Researcher: The target is sarcosine oxidase subunit gamma from a Rhodospirillaceae bacterium.

Target sequence: MSCASTRAPTRPGSSRRPSTTGTEGGCVGDSLAVTHPLAAPLAGPPELAGPDSAAVVLTAEPPLVLLDLRCRDRAALDGFLKKPLGLASPPVARAVSNPRGVLFRLGPDWWQLRCRDRKLAVRLLKAGAAGPVGATDISDAWLAVGVAGPRARDVLAKAATVDLHPDAFPAGSAARTLFGRVTVVVARLADDEPPAFDVTVSRSNARFLWRWLADAAREYGYTLKPFSGGGA

Starting minibinder sequence: MKRLERRYKRIEKKVKEFIDYAKEEGEDNLAKELKEILKGIKKAKKEGISEEKFNYYKEKAKEVIKREGGEDLYQFFNYVMYLAV

Modelled complex:
């Protein structure tokens, strides 16, 4: 329900004026202003952890290609995804993945699909126009932050209302929950320790969350990896 | 040792999935190079696993996927292998 952040068909930040050319999404030419909420340096104290000892690593993930999927007919949803994606629905509060995408099930009739690329998203949006699966592009409304490291659970536990203990939140867990007053989706896809969590948040709350995470991680030591347009 | 065994199983599984993906998409060079990495992973499992060999194959897979598969696929591989990379 609260994930229905898909905007009207036109989502203007301002008058639609591609001031730059060529590159997908982010022409760099006039970017003295911050164009990605997490590309700008944080206001606040510098990183204090040494390079090899970060107890927490915070990563600003690249812009998402994210679809909201709603369907009351489980067989129709699985059929809708079979050819283009090759994943069947997981149980509620779980996620499954392959090289084409990550499929999160957030409720009985509610999924989010993180697509590897826009071609998949466009294909599914076109197919969804006929029903019965309602597919909506919510890419511009959300972004994700990685929270990893031996103290990642300690940082998240300061505000998260979901139990992140490995027994309660094993690999493949994905939960829509509150983080303080902010709604997020917290996911853990890999079984590795130290843990890594993916936290999806509304674009409008992203910078606040990012600063909050950095402040909460300060007592443990942290490394920041802001968005750099390439992730490496 | 049991953690390292799980990591080898996981990377082997993911490399296989990416090989299948590459074949379906007609990315012949990507599929070819990932198959060589898979052979190396399987050989390491038979000869004795180590953290050093695991890191070697992980980094080789990342390098191949970035070079032959492009930046988007590379970022996605990092995501499905290790969140917050």
């Amino acid at each position: 329900m609260s994930c229905a952040s898909t905007r009207a068909p036109t989502r203007p930040g301002s008058s639609r004026r591609p001031s730059t050319t060529g590159t997908e999404g982010g022409c760099v030419g006039d970017s003295l202003a911050v164009t990605h909420p997490l590309a700008a340096p944080l206001a606040g104290p510098p990183e204090l952890a040494g390079p090899d000892s970060a107890a927490v690593v915070l990563t600003a993930e690249p812009p998402l290609v994210l679809l909201d999927l709603r369907c009351r007919d489980r067989a129709a949803l699985d059929g809708f995804l079979k050819k283009p994606l090759g994943l069947a629905s997981p149980p509620v509060a779980r996620a499954v993945s392959n090289p084409r995408g990550v499929l999160f099930r957030l409720g009985p009739d509610w999924w989010q699909l993180r697509c590897r690329d826009r071609k998949l998203a466009v294909r599914l949006l076109k197919a969804g126009a006929a029903g019965p699966v309602g597919a909506t592009d919510i890419s511009d409304a959300w972004l994700a932050v990685g929270v990893a490291g031996p103290r990642a659970r300690d940082v998240l536990a300061k505000a998260a209302t979901v139990d992140l203990h490995p027994d309660a939140f094993p690999a493949g867990s994905a939960a829509r929950t509150l983080f303080g007053r902010v709604t997020v989706v917290v996911a853990r896809l890999a079984d590795d320790e130290p843990p890594a969590f993916d936290v999806t948040v509304s674009r409008s709350n992203a910078r606040f969350l990012w600063r909050w995470l950095a402040d909460a991680a300060r007592e443990y030591g942290y490394t920041l990896k802001p968005f750099s347009g390439g992730g490496a | 040792m049991k953690r390292l065994e799980r990591r080898y199983k996981r990377i082997e599984k993911k490399v296989k999935e990416f090989i299948d993906y590459a074949k379906e998409e007609g990315e012949d060079n990507l599929a070819k190079e990932l198959k060589e990495i898979l052979k190396g992973i399987k050989k390491a499992k038979k000869e004795g696993i180590s953290e050093e060999k695991f890191n070697y194959y992980k980094e080789k897979a990342k390098e191949v996927i970035k070079r032959e598969g492009g930046e988007d696929l590379y970022q996605f591989f990092n995501y499905v292998m290790y969140l917050a990379v």

Modeller: All the structures and binding effects we discuss are computed predictions, not measurements.

Researcher: With the starting design as the template, what does Y21F in helix 1 do?

Modeller: The predicted effect is neutral, so the template stays. Binder Tyr21 rests against target Pro99 and Arg100 and hydrogen-bonds to Arg116. Phenylalanine keeps the packing but lacks the hydroxyl for that bond, while binder Arg3 gains contact with target Glu193. The ring seems to matter more than the hydroxyl here.

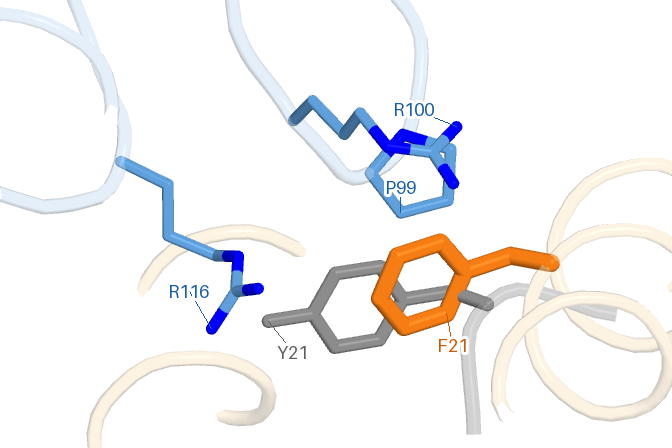
Y21F is shown near target Pro99, Arg100 and Arg116, with the old side chain gray, the new one orange and target residues blue. Each close-up shows one of several predicted models, with close polar atoms joined by dashes; the text counts only contacts that most of the models share.

Researcher: What about K14T and F18T in helix 1, with F76Q and Y79N in helix 4?

Modeller: This candidate is predicted to bind far worse and is dropped. In the template, Lys14 hydrogen-bonds to target Ser97, and Phe18 meets target Pro99. Binder Phe76 covers target Pro99 through Val102 and Arg116, while binder Tyr79 lies against target Val102, Arg114 and Leu189. The candidate cannot be placed reliably. Smaller polar side chains probably cannot replace the broad packing of three rings, though no single mutation can be blamed.

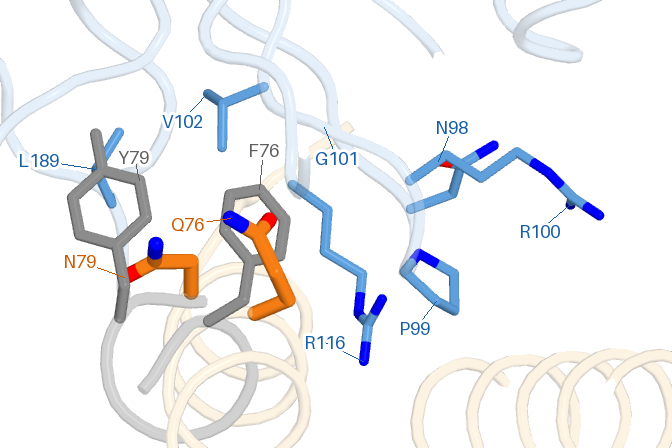
F76Q and Y79N are shown with target Asn98 through Val102, Arg116 and Leu189.

Researcher: How does Y79F fare alongside L83I, in the loop after helix 4?

Modeller: Predicted binding is about the same, and neither mutation is kept. Binder Phe79 loses the hydrogen bond to target Arg114 but still packs against Val102, Arg114 and Leu189, and adds Asp198. That preserved packing may explain the tolerance. Binder position 83 has no lasting contact either way, and Arg3 again reaches target Glu193.

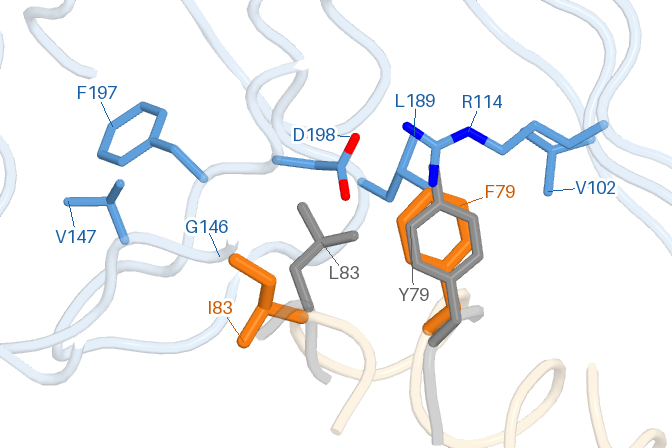
Y79F and L83I are shown with target residues including Val102, Arg114, Leu189 and Asp198.

Researcher: And E24A, in helix 1?

Modeller: It is predicted to destabilize the complex, so Glu24 stays. This binder glutamate forms a salt bridge with target Arg100, which a small, neutral alanine cannot do. Losing the charge pair is the likely cause, although the candidate has no dependable pose to inspect.

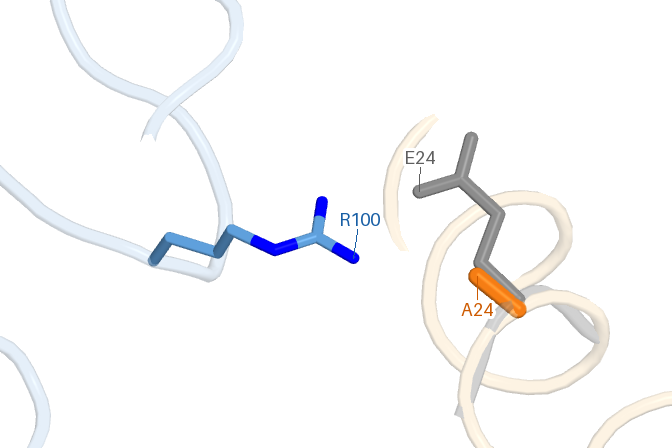
E24A is shown beside target Arg100.

Researcher: What happens with F18Y, in the same helix?

Modeller: The predicted effect is large and positive, and this candidate becomes the template. Both phenylalanine and tyrosine sit against target Pro99, whose ring is a natural partner for an aromatic face. The added hydroxyl shows no new bond to the target, so the contacts do not explain the gain.

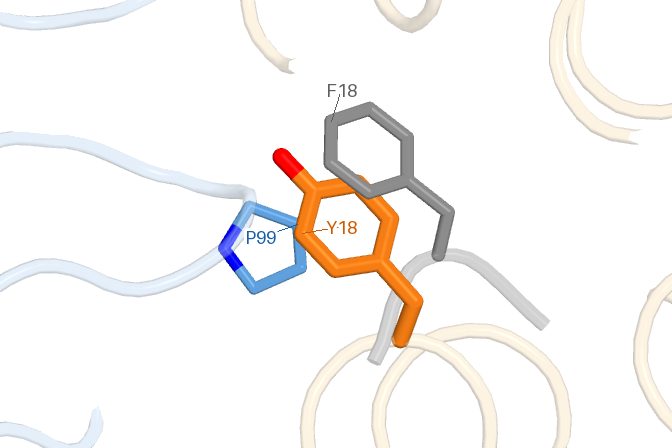
F18Y is shown beside target Pro99.

Researcher: Suppose we add E17D in helix 1 and F54Y in helix 3.

Modeller: The pair is predicted to stabilize the complex, and both join the template. Binder residue 17 only grazes target Ser97, Asn98 and Pro99 in either form. Binder Phe54 has no consistent partner, whereas Tyr54 touches and hydrogen-bonds to target Asp192. Elsewhere, a salt bridge forms between binder Asp72 and target Arg116, and one between binder Arg7 and target Asp192 disappears. A hydroxyl donating to a carboxylate plausibly helps, but neither mutation is tested alone.

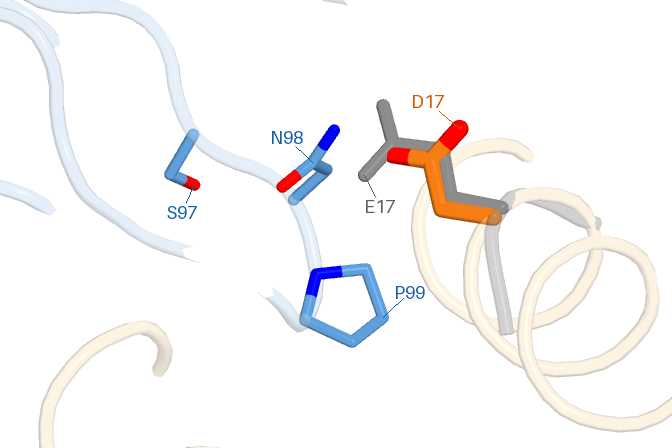
E17D is shown with target Ser97, Asn98 and Pro99.

Researcher: What of D20K in helix 1, V80L in helix 4, and the loop mutations E27M and Y82G?

Modeller: This candidate is predicted to bind better, so all four carry forward. Binder positions 20 and 27 make no regular target contact before or after. Binder Val80 brushes target Ser97, Val102, Leu189 and Ala190, while the longer leucine settles against Ser97. Binder Gly82 gives up the tyrosine's packing with target Asp192 and only skims Ala190 and Ala196. Binder Phe76 and Tyr79 also lose their packing with target Val102. These mixed changes leave the source of the gain unclear.

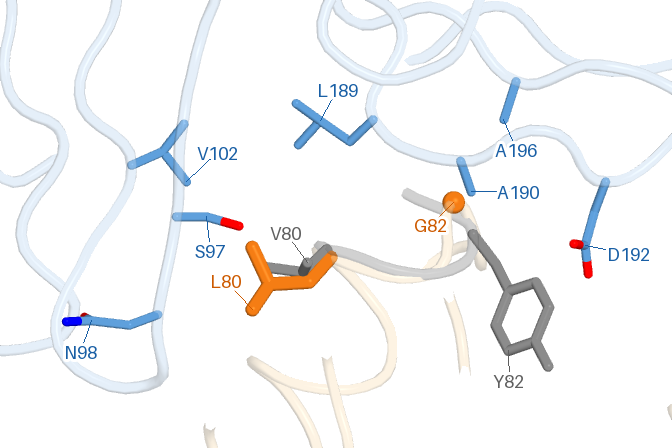
V80L and Y82G are shown with target residues including Ser97, Ala190, Asp192 and Ala196.

Researcher: How about R3A, R10K and K14G along helix 1, together with F76L?

Modeller: The predicted effect is strongly negative, and the template is unchanged. Binder Ala3 loses the arginine's packing with target Pro166 and its salt bridge to Asp167. Binder Lys10 keeps a hydrogen bond to the backbone of target Leu189 but no longer packs against Ala171, Leu189 or Ala190. Binder Gly14 loses the hydrogen bonds to target Ser97, and Leu76 retains target Pro99 and Arg116 but not Gly101. Binder Asp17 also leaves target Asn98, and Asp72 loses its salt bridge to target Arg116. The losses probably add up, and glycine may weaken the helix too.

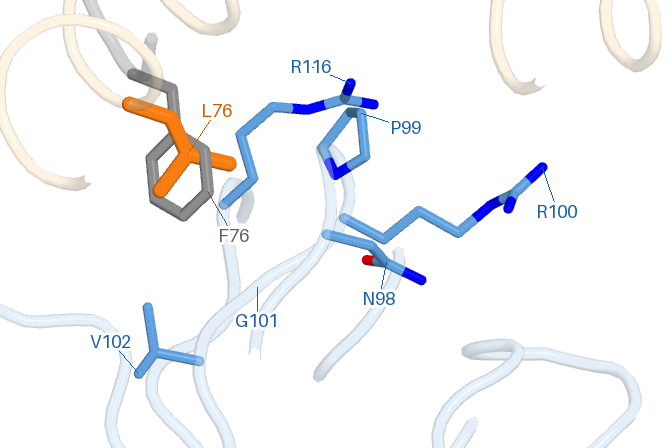
F76L is shown with target residues including Pro99, Gly101 and Arg116.

Researcher: What if Y18F restores the original phenylalanine?

Modeller: Predicted binding is essentially unchanged, and the template keeps Tyr18. Either ring lies against target Pro99. Given the large earlier gain from F18Y, the hydroxyl's value may depend on the surrounding sequence, but the contacts do not show why.

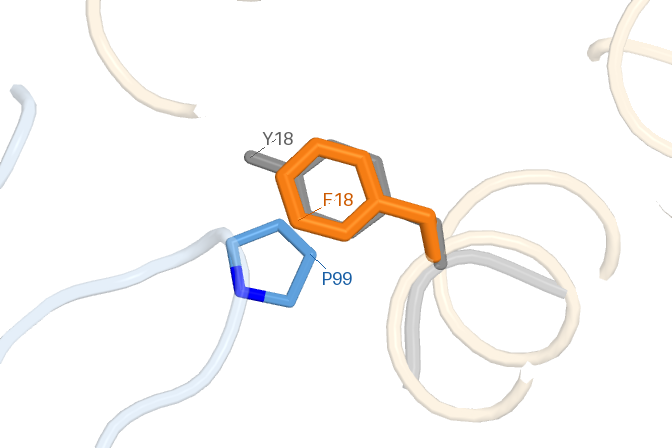
Y18F is shown beside target Pro99.

Researcher: What do D17E and Y18L in helix 1 do when combined with F76L and L80F in helix 4?

Modeller: They are predicted to destabilize the complex greatly and are not kept. In the template, Asp17 touches target Asn98, Leu80 touches target Ser97, and Tyr18 and Phe76 both meet target Pro99. No trustworthy arrangement emerges for the candidate. Removing two aromatic faces from the proline may be costly, and a bulkier residue 80 may fit poorly, but these effects cannot be separated.

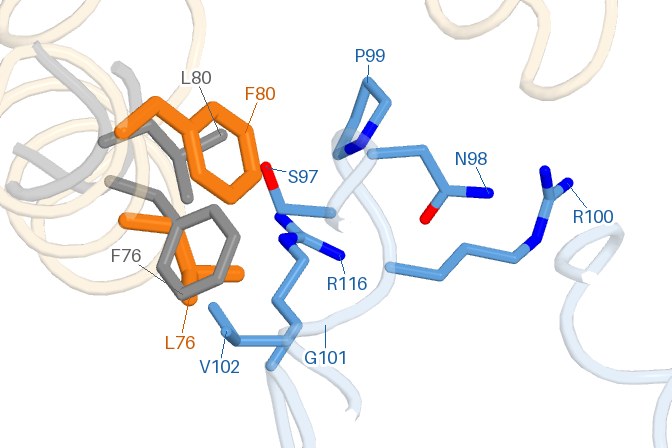
F76L and L80F are shown with target Ser97 through Val102 and Arg116.

Researcher: And L73V with M81A, both in helix 4?

Modeller: That candidate is predicted to bind much worse, so it is set aside. Binder residue 73 still touches target Arg116, but the binder shifts, and residue 81 trades faint contacts with target Ala190 and Asp192 for faint ones with Ser97, Val102 and Leu189. Binder Phe76, Phe77 and Tyr79 gain target Cys115, Pro99 and Thr59, respectively, while binder Arg7, Arg10 and Asp17 lose target Asp192, Ala190 and Asn98. The larger original side chains may help hold the helices in register with the target.

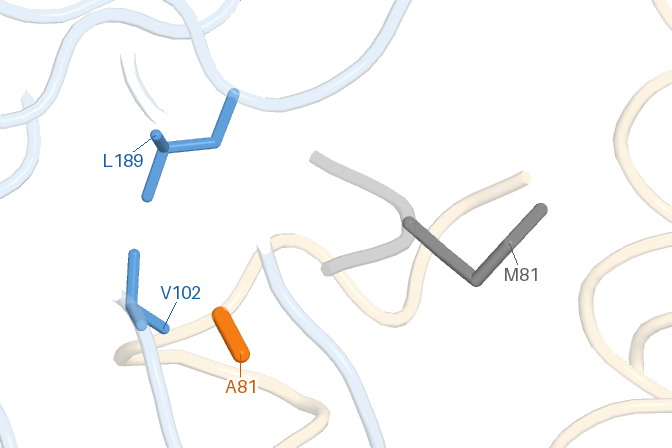
M81A is shown near target Val102 and Leu189, with the old binder overlaid on the new pose.

Researcher: What comes of D17N, Y21F, D72N and Y79F, across helices 1 and 4?

Modeller: The predicted effect is large and negative, and none is adopted. In the template, Asp17 contacts target Asn98, Tyr21 hydrogen-bonds to target Arg116, Asp72 forms a salt bridge with that same arginine, and Tyr79 hydrogen-bonds to target Arg114 and Asp198. The candidate's placement is too uncertain to read. The mutations roughly preserve shape while removing charges and hydroxyls. Y21F and Y79F are each tolerated in the starting background, so the cause may be the lost charges, the accumulated polar losses or the different template.

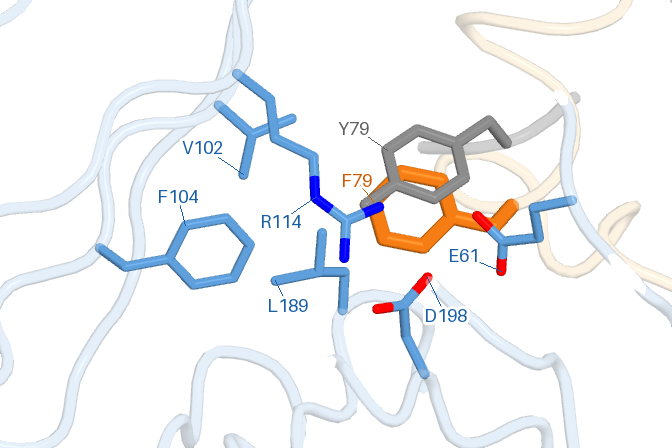
Y79F is shown with target residues including Arg114, Leu189 and Asp198.

Researcher: How does Y79M do alone?

Modeller: It is predicted to bind worse, and Tyr79 stays. The binder's tyrosine packs against target Arg114, Leu189 and Asp198 and hydrogen-bonds to both charged residues. Methionine makes only glancing contact with target Val102, Arg114 and Leu189, and binder Arg10 loses target Ala190. A flexible chain seems a poor substitute for the flat ring.

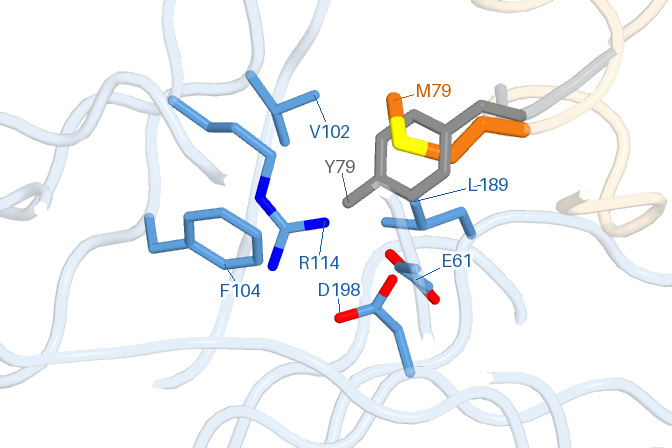
Y79M is shown with target residues including Val102, Arg114, Leu189 and Asp198.

Researcher: And Y79H?

Modeller: Histidine is predicted to destabilize the complex, so the template holds. It keeps the packing with target Leu189 and a hydrogen bond to Asp198, but loses Arg114. Binder Arg10 and Asp17 also part from target Ala190 and Asn98, respectively. Together with the methionine result and the earlier tolerance of phenylalanine, this suggests that the site favors a ring large enough to span target Arg114 and Leu189.

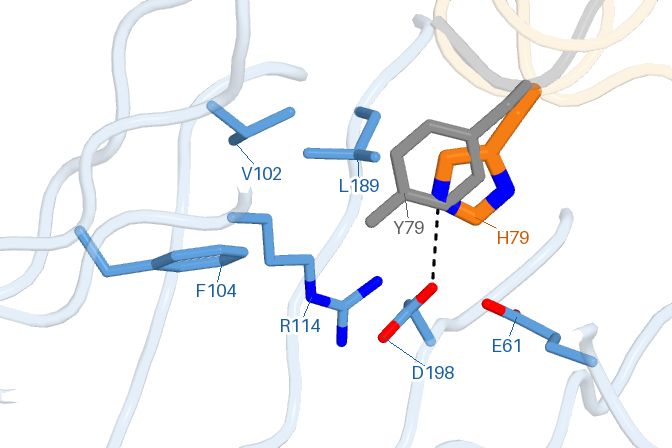
Y79H is shown with target residues including Arg114, Leu189 and Asp198.

Researcher: What about D17P in helix 1 with A84G in the C-terminal loop?

Modeller: This candidate is predicted to bind far worse and is discarded. Binder Pro17 loses the aspartate's contact with target Asn98 and only brushes Pro99. Binder Gly84 loses the alanine's light touch on target Thr59 and Lys225. The binder moves, so Arg7 and Asp72 stop packing against target Asp192 and Arg116, respectively, and Lys14 loses its bond to the backbone of target Ser97. Proline lacks the backbone NH that a helix needs and may distort helix 1, though A84G could contribute.

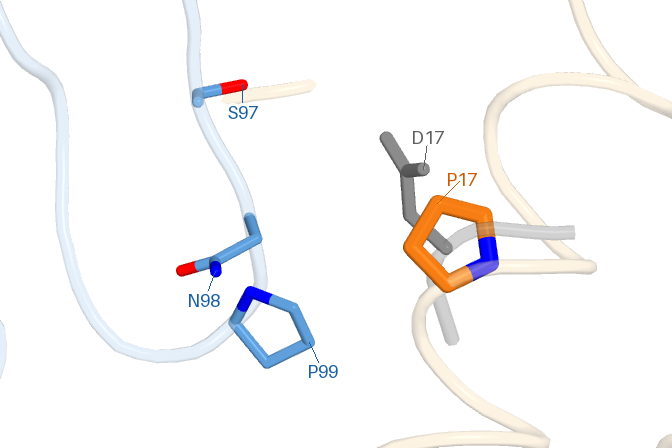
D17P is shown with target Ser97, Asn98 and Pro99.

Researcher: Which design is best overall?

Modeller: The template carrying E17D, F18Y, D20K, E27M, F54Y, V80L and Y82G. It is predicted to bind far better than the start, and its interface is modelled with confidence.

Final sequence: MKRLERRYKRIEKKVKDYIKYAKEEGMDNLAKELKEILKGIKKAKKEGISEEKYNYYKEKAKEVIKREGGEDLYQFFNYLMGLAV

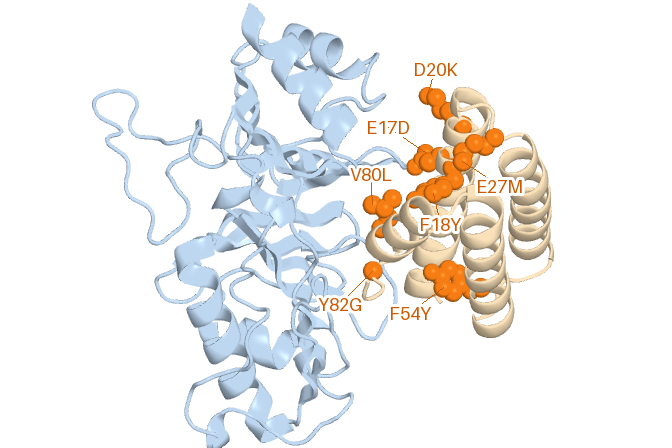
The final complex is shown with the target pale blue, the binder pale orange and side chains that differ from the start as orange spheres.

Researcher: What does this target want from a binder?

Modeller: The predictions favor aromatic packing surrounded by complementary charges, mostly on helices 1 and 4. Rings at binder positions 18, 21 and 76 gather around target Pro99, with tyrosine and phenylalanine comparable at 18 in the final background. Binder position 79 favors a six-membered ring against target Arg114 and Leu189, where tyrosine also offers hydrogen bonds.

Acidic binder residues at 24, 25 and 72 meet target Arg100 and Arg116, with the clearest evidence for Glu24. Binder Arg3, Arg6 and Lys58 pair with the target's acidic Asp167, Asp191 and Asp192. Hydrogen-bond donors at binder positions 10, 14 and 54 reach the target's Leu189 backbone, Ser97 and Asp192, respectively, though their individual value is untested.

The predictions disfavor alanine at binder position 24 and methionine or histidine at 79. Less directly, the combined mutations argue against replacing several interface rings, stripping several polar contacts at once, shrinking binder Leu73 and Met81 together, or putting proline or glycine within helix 1.